# Substitutions in a minibinder against a metal-sensing repressor

The target is a metal-sensing transcriptional repressor from Loigolactobacillus, or possibly one domain of it. The binder is a helical protein of 93 residues.

Target sequence: MTNEQLLNRLKRAEGQLRGIQNMVLTQRTPQDVLIQLTAVRSTIDKTMRLILAANVQAALTKTELSPETQKQVATALALIEKIH

Starting binder sequence: MKKLRRLIREVEEAFENGEDFREARQRLEKEVERLRKKNKGDPRIAEFLGMLENVAMGLSVSTDPEVVEAYILILRAMRKEIEREEEEEEEEA

Here is the predicted structure of the unmutated complex.
């Protein structure tokens, strides 16, 4: 994940939080606010997952491992990156 | 490295049994930190331990069961890598 991609995900989360502030100011129900907070949590969770997968991927390229282990780790990382 | 392999196996077993693996993961993290300090002068070991540290962090913060399972698969692969090295050392001795 590039720094630009990370910043874009953070900007999305920031926009979602600003929308929630407006919902509070316009007295939307707590249930409406909770739904939107869940969406922000999902955005943050996916951002964290992608950062961690990128860190393990970077370590994989630096670490001397058997071809079998490299393939198994790469396969698992691809699964992590595909999950929503 | 035999202790490291055993601690990785304990995390795997807790997951396989549907148990909370937090304590096993924490024990693994402590051993990784100890070995990193002990082996600062060996870049090959340092990189392997750094990778384990990243995987443990992934297990710590992940809530999605599929993501957790993927990290467990990575731990299993790394444990087997340790086993291969132990077998090679025995053959060279």
């Amino acid at each position: 994940m590039t720094n630009e991609q990370l910043l874009n995900r953070l900007k999305r989360a920031e926009g979602q939080l600003r929308g929630i502030q407006n919902m509070v100011l316009t007295q939307r129900t707590p249930q409406d606010v909770l739904i939107q907070l869940t969406a922000v949590r999902s955005t943050i969770d996916k951002t964290m997952r992608l950062i961690l997968a990128a860190n393990v991927q970077a370590a994989l390229t630096k670490t001397e491992l058997s071809p079998e282990t490299q393939k198994q780790v790469a396969t698992a990382l691809a699964l992590i990156e595909k999950i929503h | 490295m035999k202790k490291l392999r055993r601690l990785i196996r304990e995390v795997e077993e807790a997951f396989e049994n549907g148990e909370d693996f937090r304590e096993a993961r924490q024990r693994l993290e402590k051993e990784v930190e100890r070995l990193r300090k002990k082996n600062k002068g060996d870049p090959r070991i340092a990189e392997f331990l750094g990778m384990l540290e990243n995987v443990a962090m992934g297990l710590s913060v992940s809530t999605d069961p599929e993501v957790v399972e993927a990290y467990i698969l990575i731990l299993r692969a790394m444990r087997k890598e340790i086993e291969r090295e132990e077998e090679e050392e025995e053959e060279e001795a």

All structures and binding outcomes here are predictions, with no laboratory measurement behind them.

The binder meets the target through helices 3 and 4. On helix 3, Met51 lies against target Ala59, Leu60, Leu65 and Val73, while Arg44, Glu47 and Phe48 follow the target from Lys62 into the loop spanning Thr63 to Ser66. On helix 4, Val67, Ala70, Tyr71 and Ile74 cover a largely nonpolar surface around target Ala76 and Ile80, and Glu81 and Arg84 hydrogen-bond to target Ser66 and Thr69.

Each mutant is compared with the parent, the best design so far. Substitutions always refer to the binder.

## R44Y/Y71E

Binder Arg44 rests against target Glu64, and binder Tyr71 against target Ile80. Replacing them with tyrosine and glutamate is expected to reduce affinity, so the parent stays. The binder's Tyr44 still meets the loop, but its Glu71 only grazes target Leu52 and Ile80, and packing thins elsewhere. A carboxylate is probably a poor substitute for a ring beside these nonpolar residues, though the lost charge at position 44 may also matter.

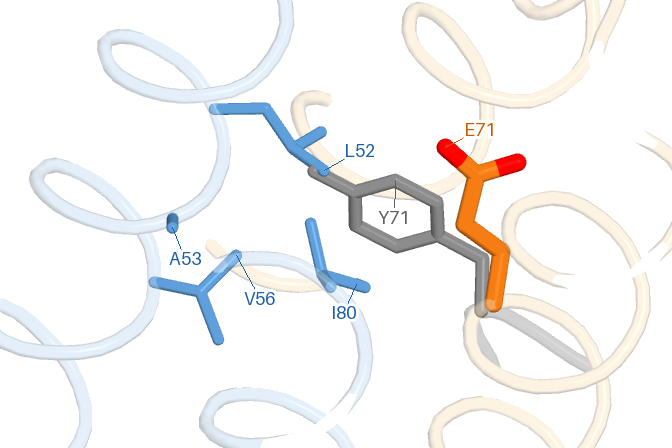
Y71E near target Leu52, Ala53, Val56 and Ile80, with the old side chain gray, the new one orange and target residues blue. Only one of the repeated predictions is pictured each time, with dashes for its possible hydrogen bonds; the text goes by what most predictions agree on, which may be fewer bonds.

## E47D/E81L

Binder Glu47 touches target Lys62 and Thr63, and its backbone hydrogen-bonds to the latter. Binder Glu81 lies against target Leu65 and hydrogen-bonds to Ser66 and Thr69. The mutant scores far below the parent and is dropped. No reliable bound structure emerges. Leucine cannot make glutamate's side-chain hydrogen bonds, and aspartate has less reach, but their effects cannot be separated.

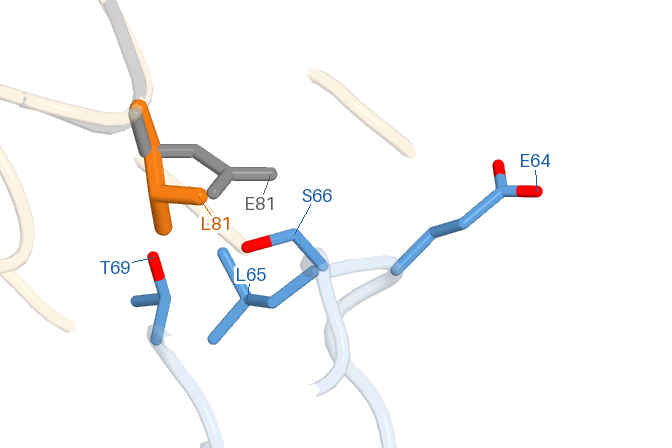
E81L laid onto the parent's pose, beside target Glu64, Leu65, Ser66 and Thr69.

## V67T/E81A

Binder Val67 sits against target Arg49, Ile80 and Ile83. It becomes threonine, while binder Glu81, the partner of target Ser66 and Thr69, becomes alanine. The pair is computed to be unfavorable and is not kept. Binder Thr67 loses target Ile83, and binder Ala81 makes no hydrogen bonds and scarcely reaches the target. Either loss could account for the result.

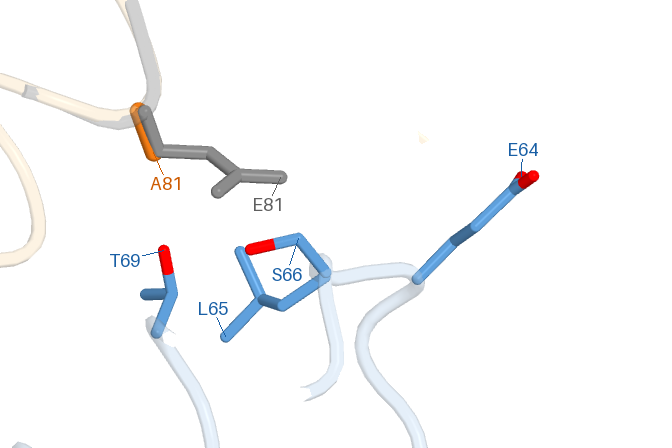
E81A with target Glu64, Leu65, Ser66 and Thr69.

## D64E/A77K

Binder Asp64, in a loop, only brushes target Ile83, and binder Ala77 touches target Gln72. Lengthening both is expected to reduce affinity sharply, and the parent stands. Yet binder Glu64 gains a salt bridge to target Arg49, and binder Lys77 a hydrogen bond to target Gln72. Meanwhile binder Arg84 loses its bonds to target Ser66 and Thr69. The long lysine may disturb the fit of helix 4; new polar contacts alone do not ensure a better design.

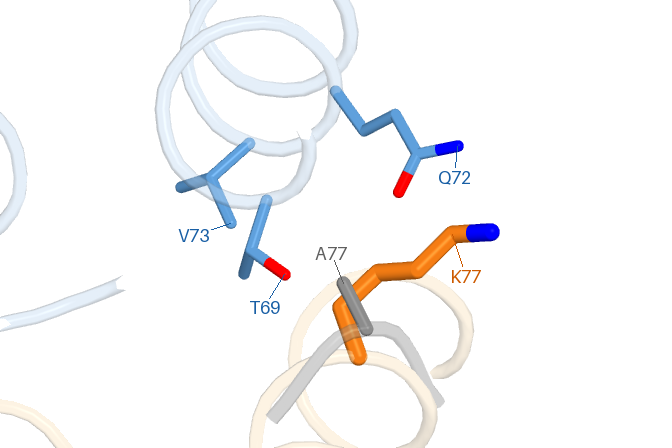
A77K with target Thr69, Gln72 and Val73.

## D64M/I74L

Binder Asp64, just within reach of target Ile83, becomes methionine. Binder Ile74, seated on target Val73, Ala76 and Leu77, becomes leucine. This mutant scores below the parent and is set aside. Binder Met64 now packs against target Ile83, but binder Leu74 misses target Leu77, and binder Val67 leaves target Ile80. Leucine branches farther from the backbone than isoleucine and may fit this surface less well.

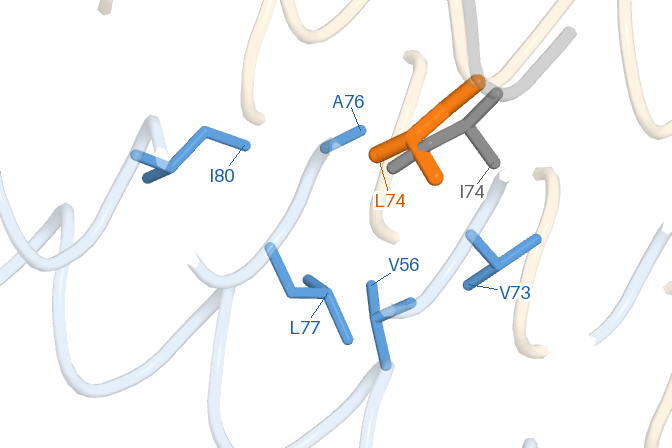
I74L among target Val56, Val73, Ala76, Leu77 and Ile80.

## I74L/E81Y

Leucine again replaces binder Ile74 over target Val73, Ala76 and Leu77, now with tyrosine replacing binder Glu81 beside target Ser66 and Thr69. The combination is computed to be strongly unfavorable and is discarded. Its placement on the target is uncertain. A bulky ring by the loop may compound an imperfect fit at position 74, but no dependable contacts are available to check this.

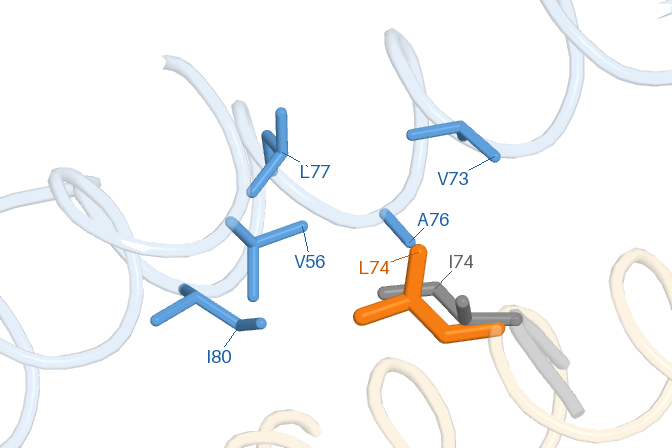
I74L with target Val56, Val73, Ala76, Leu77 and Ile80.

## D64H/E66G

Binder Asp64 and Glu66 both lie by target Ile83, with Glu66 making the firmer contact. Histidine and glycine leave predicted affinity about the same, so the parent is retained. Binder His64 picks up packing on target Ile83 as binder Gly66 nearly loses it. The changes may offset each other, or this edge may contribute little.

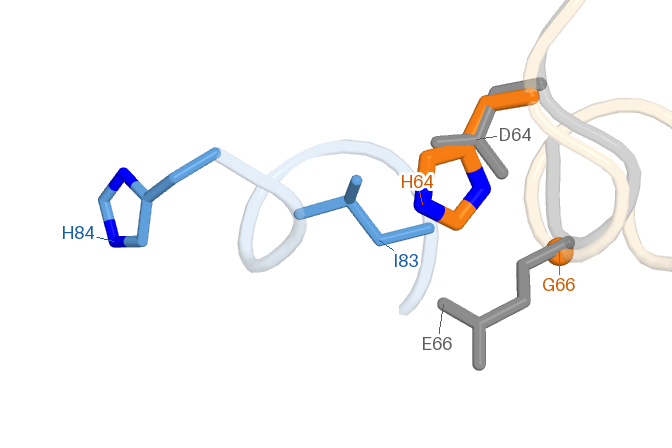
D64H/E66G beside target Ile83 and His84.

## M51S/E81P

Binder Met51 reaches among target Ala59, Leu60, Leu65 and Val73, and binder Glu81 bonds to target Ser66 and Thr69. With serine and proline in their places, the mutant scores far below the parent and is abandoned. The complex cannot be modelled with confidence. Serine is probably too small and polar for the nonpolar site, and proline, lacking a backbone amide hydrogen, may distort helix 4.

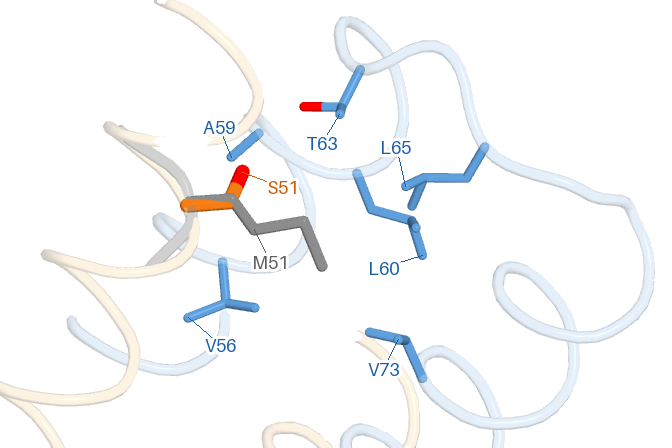
M51S laid onto the parent's pose, among target Val56, Ala59, Leu60, Thr63, Leu65 and Val73.

## E47F/F48Q

Binder Glu47 contacts target Lys62 and Thr63, while binder Phe48 covers target Thr63 and Leu65. Phenylalanine at 47 with glutamine at 48 is expected to reduce affinity, and neither is kept. Binder Phe47 retains the packing but loses the backbone hydrogen bond, and binder Gln48 hardly touches the loop. Moving the ring by one position apparently costs more than new contacts from binder Asn54 and Met78 repay.

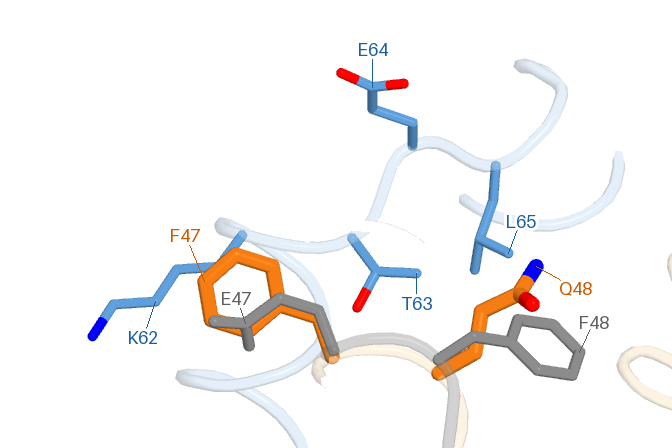
E47F/F48Q against target Lys62, Thr63, Glu64 and Leu65.

## Y71V/E81M

Valine replaces binder Tyr71, which leans on target Ile80, and methionine replaces binder Glu81 at target Leu65, Ser66 and Thr69. The pair is computed to be highly unfavorable, leaving the parent in place. No trustworthy binding arrangement is found. Losing the ring's bulk together with the glutamate's hydrogen bonds may loosen helix 4 at separate points.

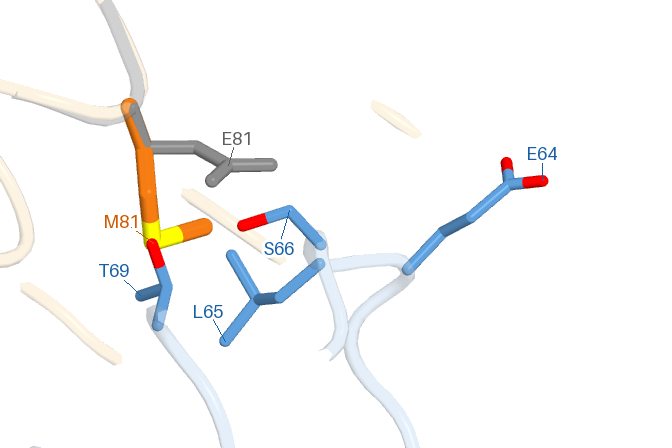
E81M laid onto the parent's pose, near target Glu64, Leu65, Ser66 and Thr69.

## E47N/E85I

Binder Glu47, against target Lys62 and Thr63, becomes asparagine, and binder Glu85, which has no lasting target contact, becomes isoleucine. The mutant scores level with the parent and is not adopted. Binder Asn47 keeps the old contacts and adds a hydrogen bond to the backbone of target Lys62, while binder Ile85 stays out of the interface. The added bond brings no evident net gain.

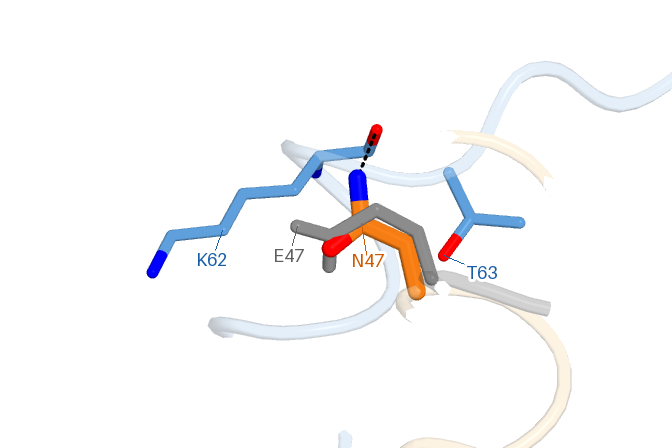
E47N with target Lys62 and Thr63.

## M57R/V67S

Binder Met57 lies on target Leu52, and binder Val67 on target Arg49, Ile80 and Ile83. Arginine and serine are expected to reduce affinity, so the parent remains. Binder Arg57 still reaches target Leu52, but binder Ser67 only skims its neighbors. A new salt bridge from binder Asp64 to target Arg49 does not compensate. As with threonine, a polar residue at 67 seems to sacrifice useful packing.

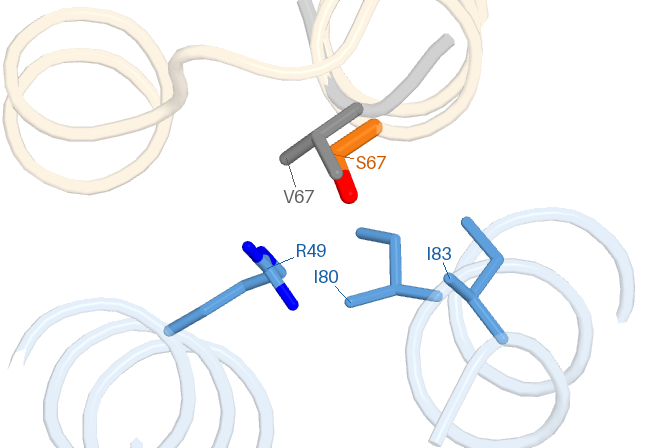
V67S near target Arg49, Ile80 and Ile83.

## E66R/A70Q

Binder Glu66 touches target Ile83, and binder Ala70 touches target Ala76 and Ile80. Arginine and glutamine here are expected to enhance affinity, and this mutant becomes the parent. Binder Arg66 keeps the contact with target Ile83, while binder Gln70 retains alanine's partners and extends to target Leu79. The wider coverage is a plausible cause, although the charge reversal at 66 may contribute.

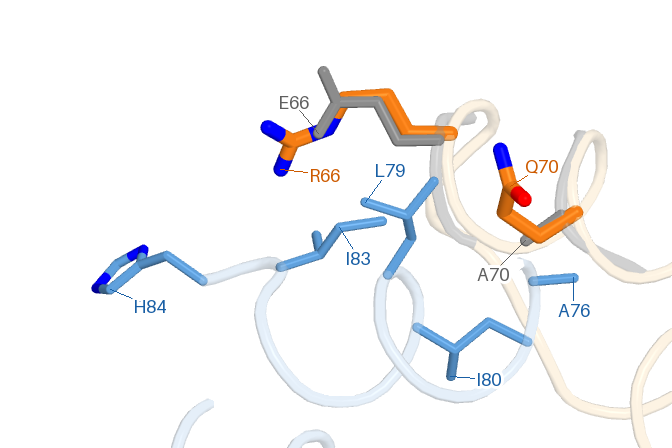
E66R/A70Q with target Ala76, Leu79, Ile80, Ile83 and His84.

## R44K/R84M

In the new parent, binder Arg44 forms a salt bridge with target Glu64. Binder Arg84 forms one with target Glu68 and hydrogen-bonds to Ser66 and Thr69. Lysine and methionine are computed to be roughly neutral and are not carried forward. Binder Lys44 preserves its salt bridge, but binder Met84 merely brushes target Ser66. The polar contacts at 84 thus appear dispensable in this setting.

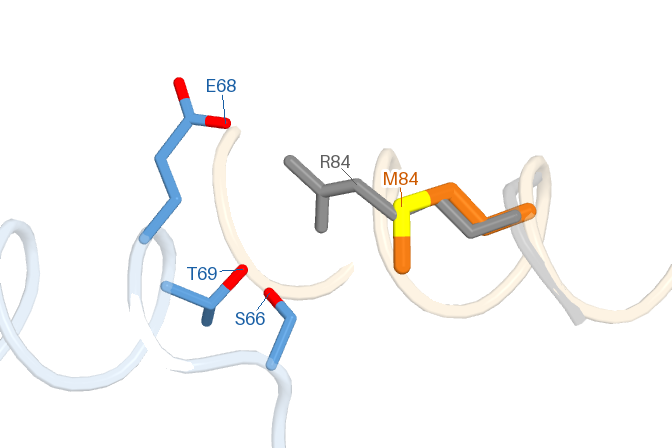
R84M near target Ser66, Glu68 and Thr69.

## Y71F/E81M

Binder Tyr71, on target Ile80, loses its hydroxyl, and binder Glu81, bonded to target Ser66 and Thr69, again becomes methionine. The mutant scores about even with the parent, which stays. Binder Phe71 holds target Ile80, and binder Met81 keeps only target Leu65. The contrast with Y71V/E81M suggests that the ring at 71 matters, though the parent has also changed and may better tolerate losing the glutamate.

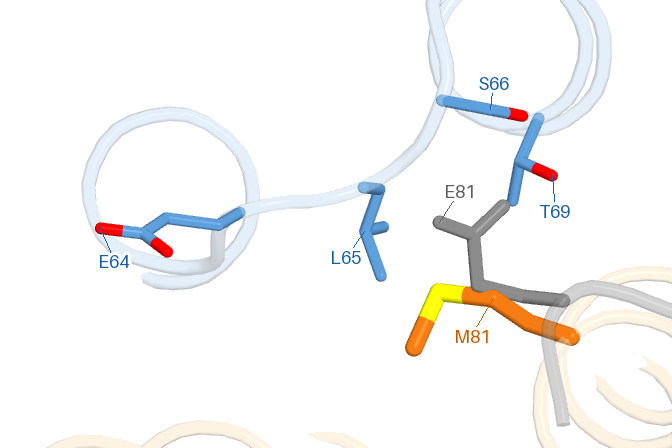
E81M with target Glu64, Leu65, Ser66 and Thr69.

## E81T/R84E

Binder Glu81 and Arg84 both hydrogen-bond to target Ser66 and Thr69, and the arginine also pairs with target Glu68. Threonine and glutamate are expected to leave affinity essentially unchanged, and the parent is kept. Binder Thr81 touches only target Leu65, and binder Glu84 has no persistent partner. This polar network evidently matters less in the present parent than its appearance suggests.

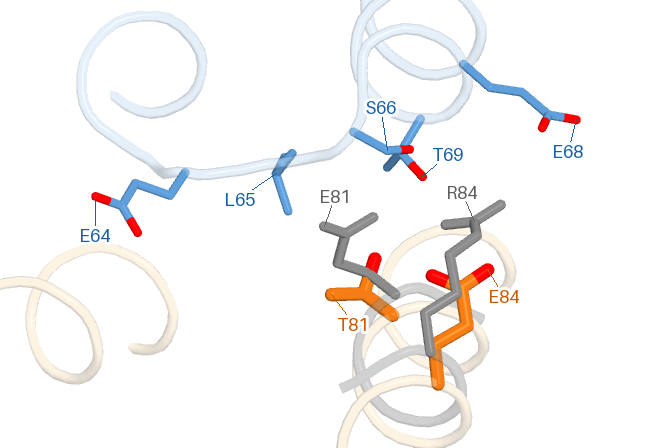
E81T/R84E near target Glu64, Leu65, Ser66, Glu68 and Thr69.

## E47N/V61E

Binder Glu47 lies along target Lys62 and Thr63, and binder Val61 against target Met48 and Leu52. Asparagine and glutamate are computed to be favorable, and both are carried forward. Binder Asn47 again hydrogen-bonds to the backbone of target Lys62 and keeps its own backbone bond to target Thr63. Binder Glu61 retains only target Leu52. Since E47N was neutral alongside E85I, the gain may depend on V61E or on the changed parent; the contacts do not explain it.

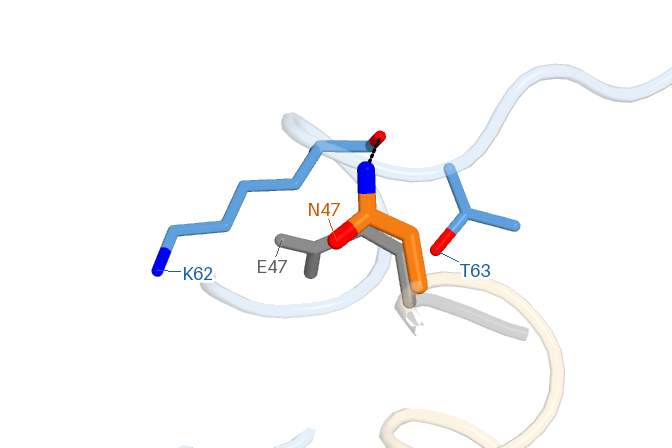
E47N beside target Lys62 and Thr63.

## The final design

The best design carries E47N/V61E/E66R/A70Q. It scores above the starting binder, and its interface is predicted with confidence.

Final binder sequence: MKKLRRLIREVEEAFENGEDFREARQRLEKEVERLRKKNKGDPRIANFLGMLENVAMGLSESTDPRVVEQYILILRAMRKEIEREEEEEEEEA

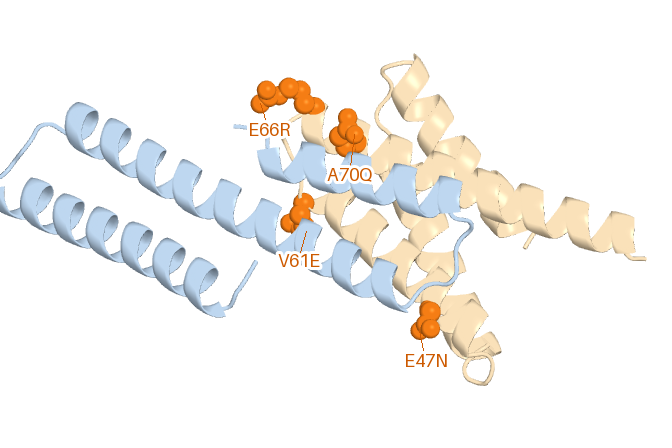
The final complex, with the target pale blue, the binder pale orange and side chains that differ from the start as orange spheres.

## What this target wants from a binder

The predictions favor a well-fitted nonpolar core: methionine at binder position 51 among target Ala59, Leu60, Leu65 and Val73, phenylalanine at 48 over target Leu65, valine at 67 and an aromatic ring at 71 against target Ile80, and isoleucine at 74 reaching target Leu77. Because substitutions came in pairs, each preference is an inference.

Around that core, they favor glutamine at binder position 70, reaching target Leu79, together with arginine at 66, and asparagine at 47, bonding to the backbone of target Lys62, together with glutamate at 61. Either arginine or lysine at 44 can pair with target Glu64. Glutamate is the safest choice at 81, since every replacement in the starting design accompanied a predicted loss, although the hydrogen bonds from 81 and 84 appear dispensable once E66R/A70Q is present.

The predictions argue against small or polar replacements in the core, leucine at 74, lysine at 77 combined with glutamate at 64, and proline within helix 4. An added salt bridge or hydrogen bond is not expected to help if the surrounding fit suffers.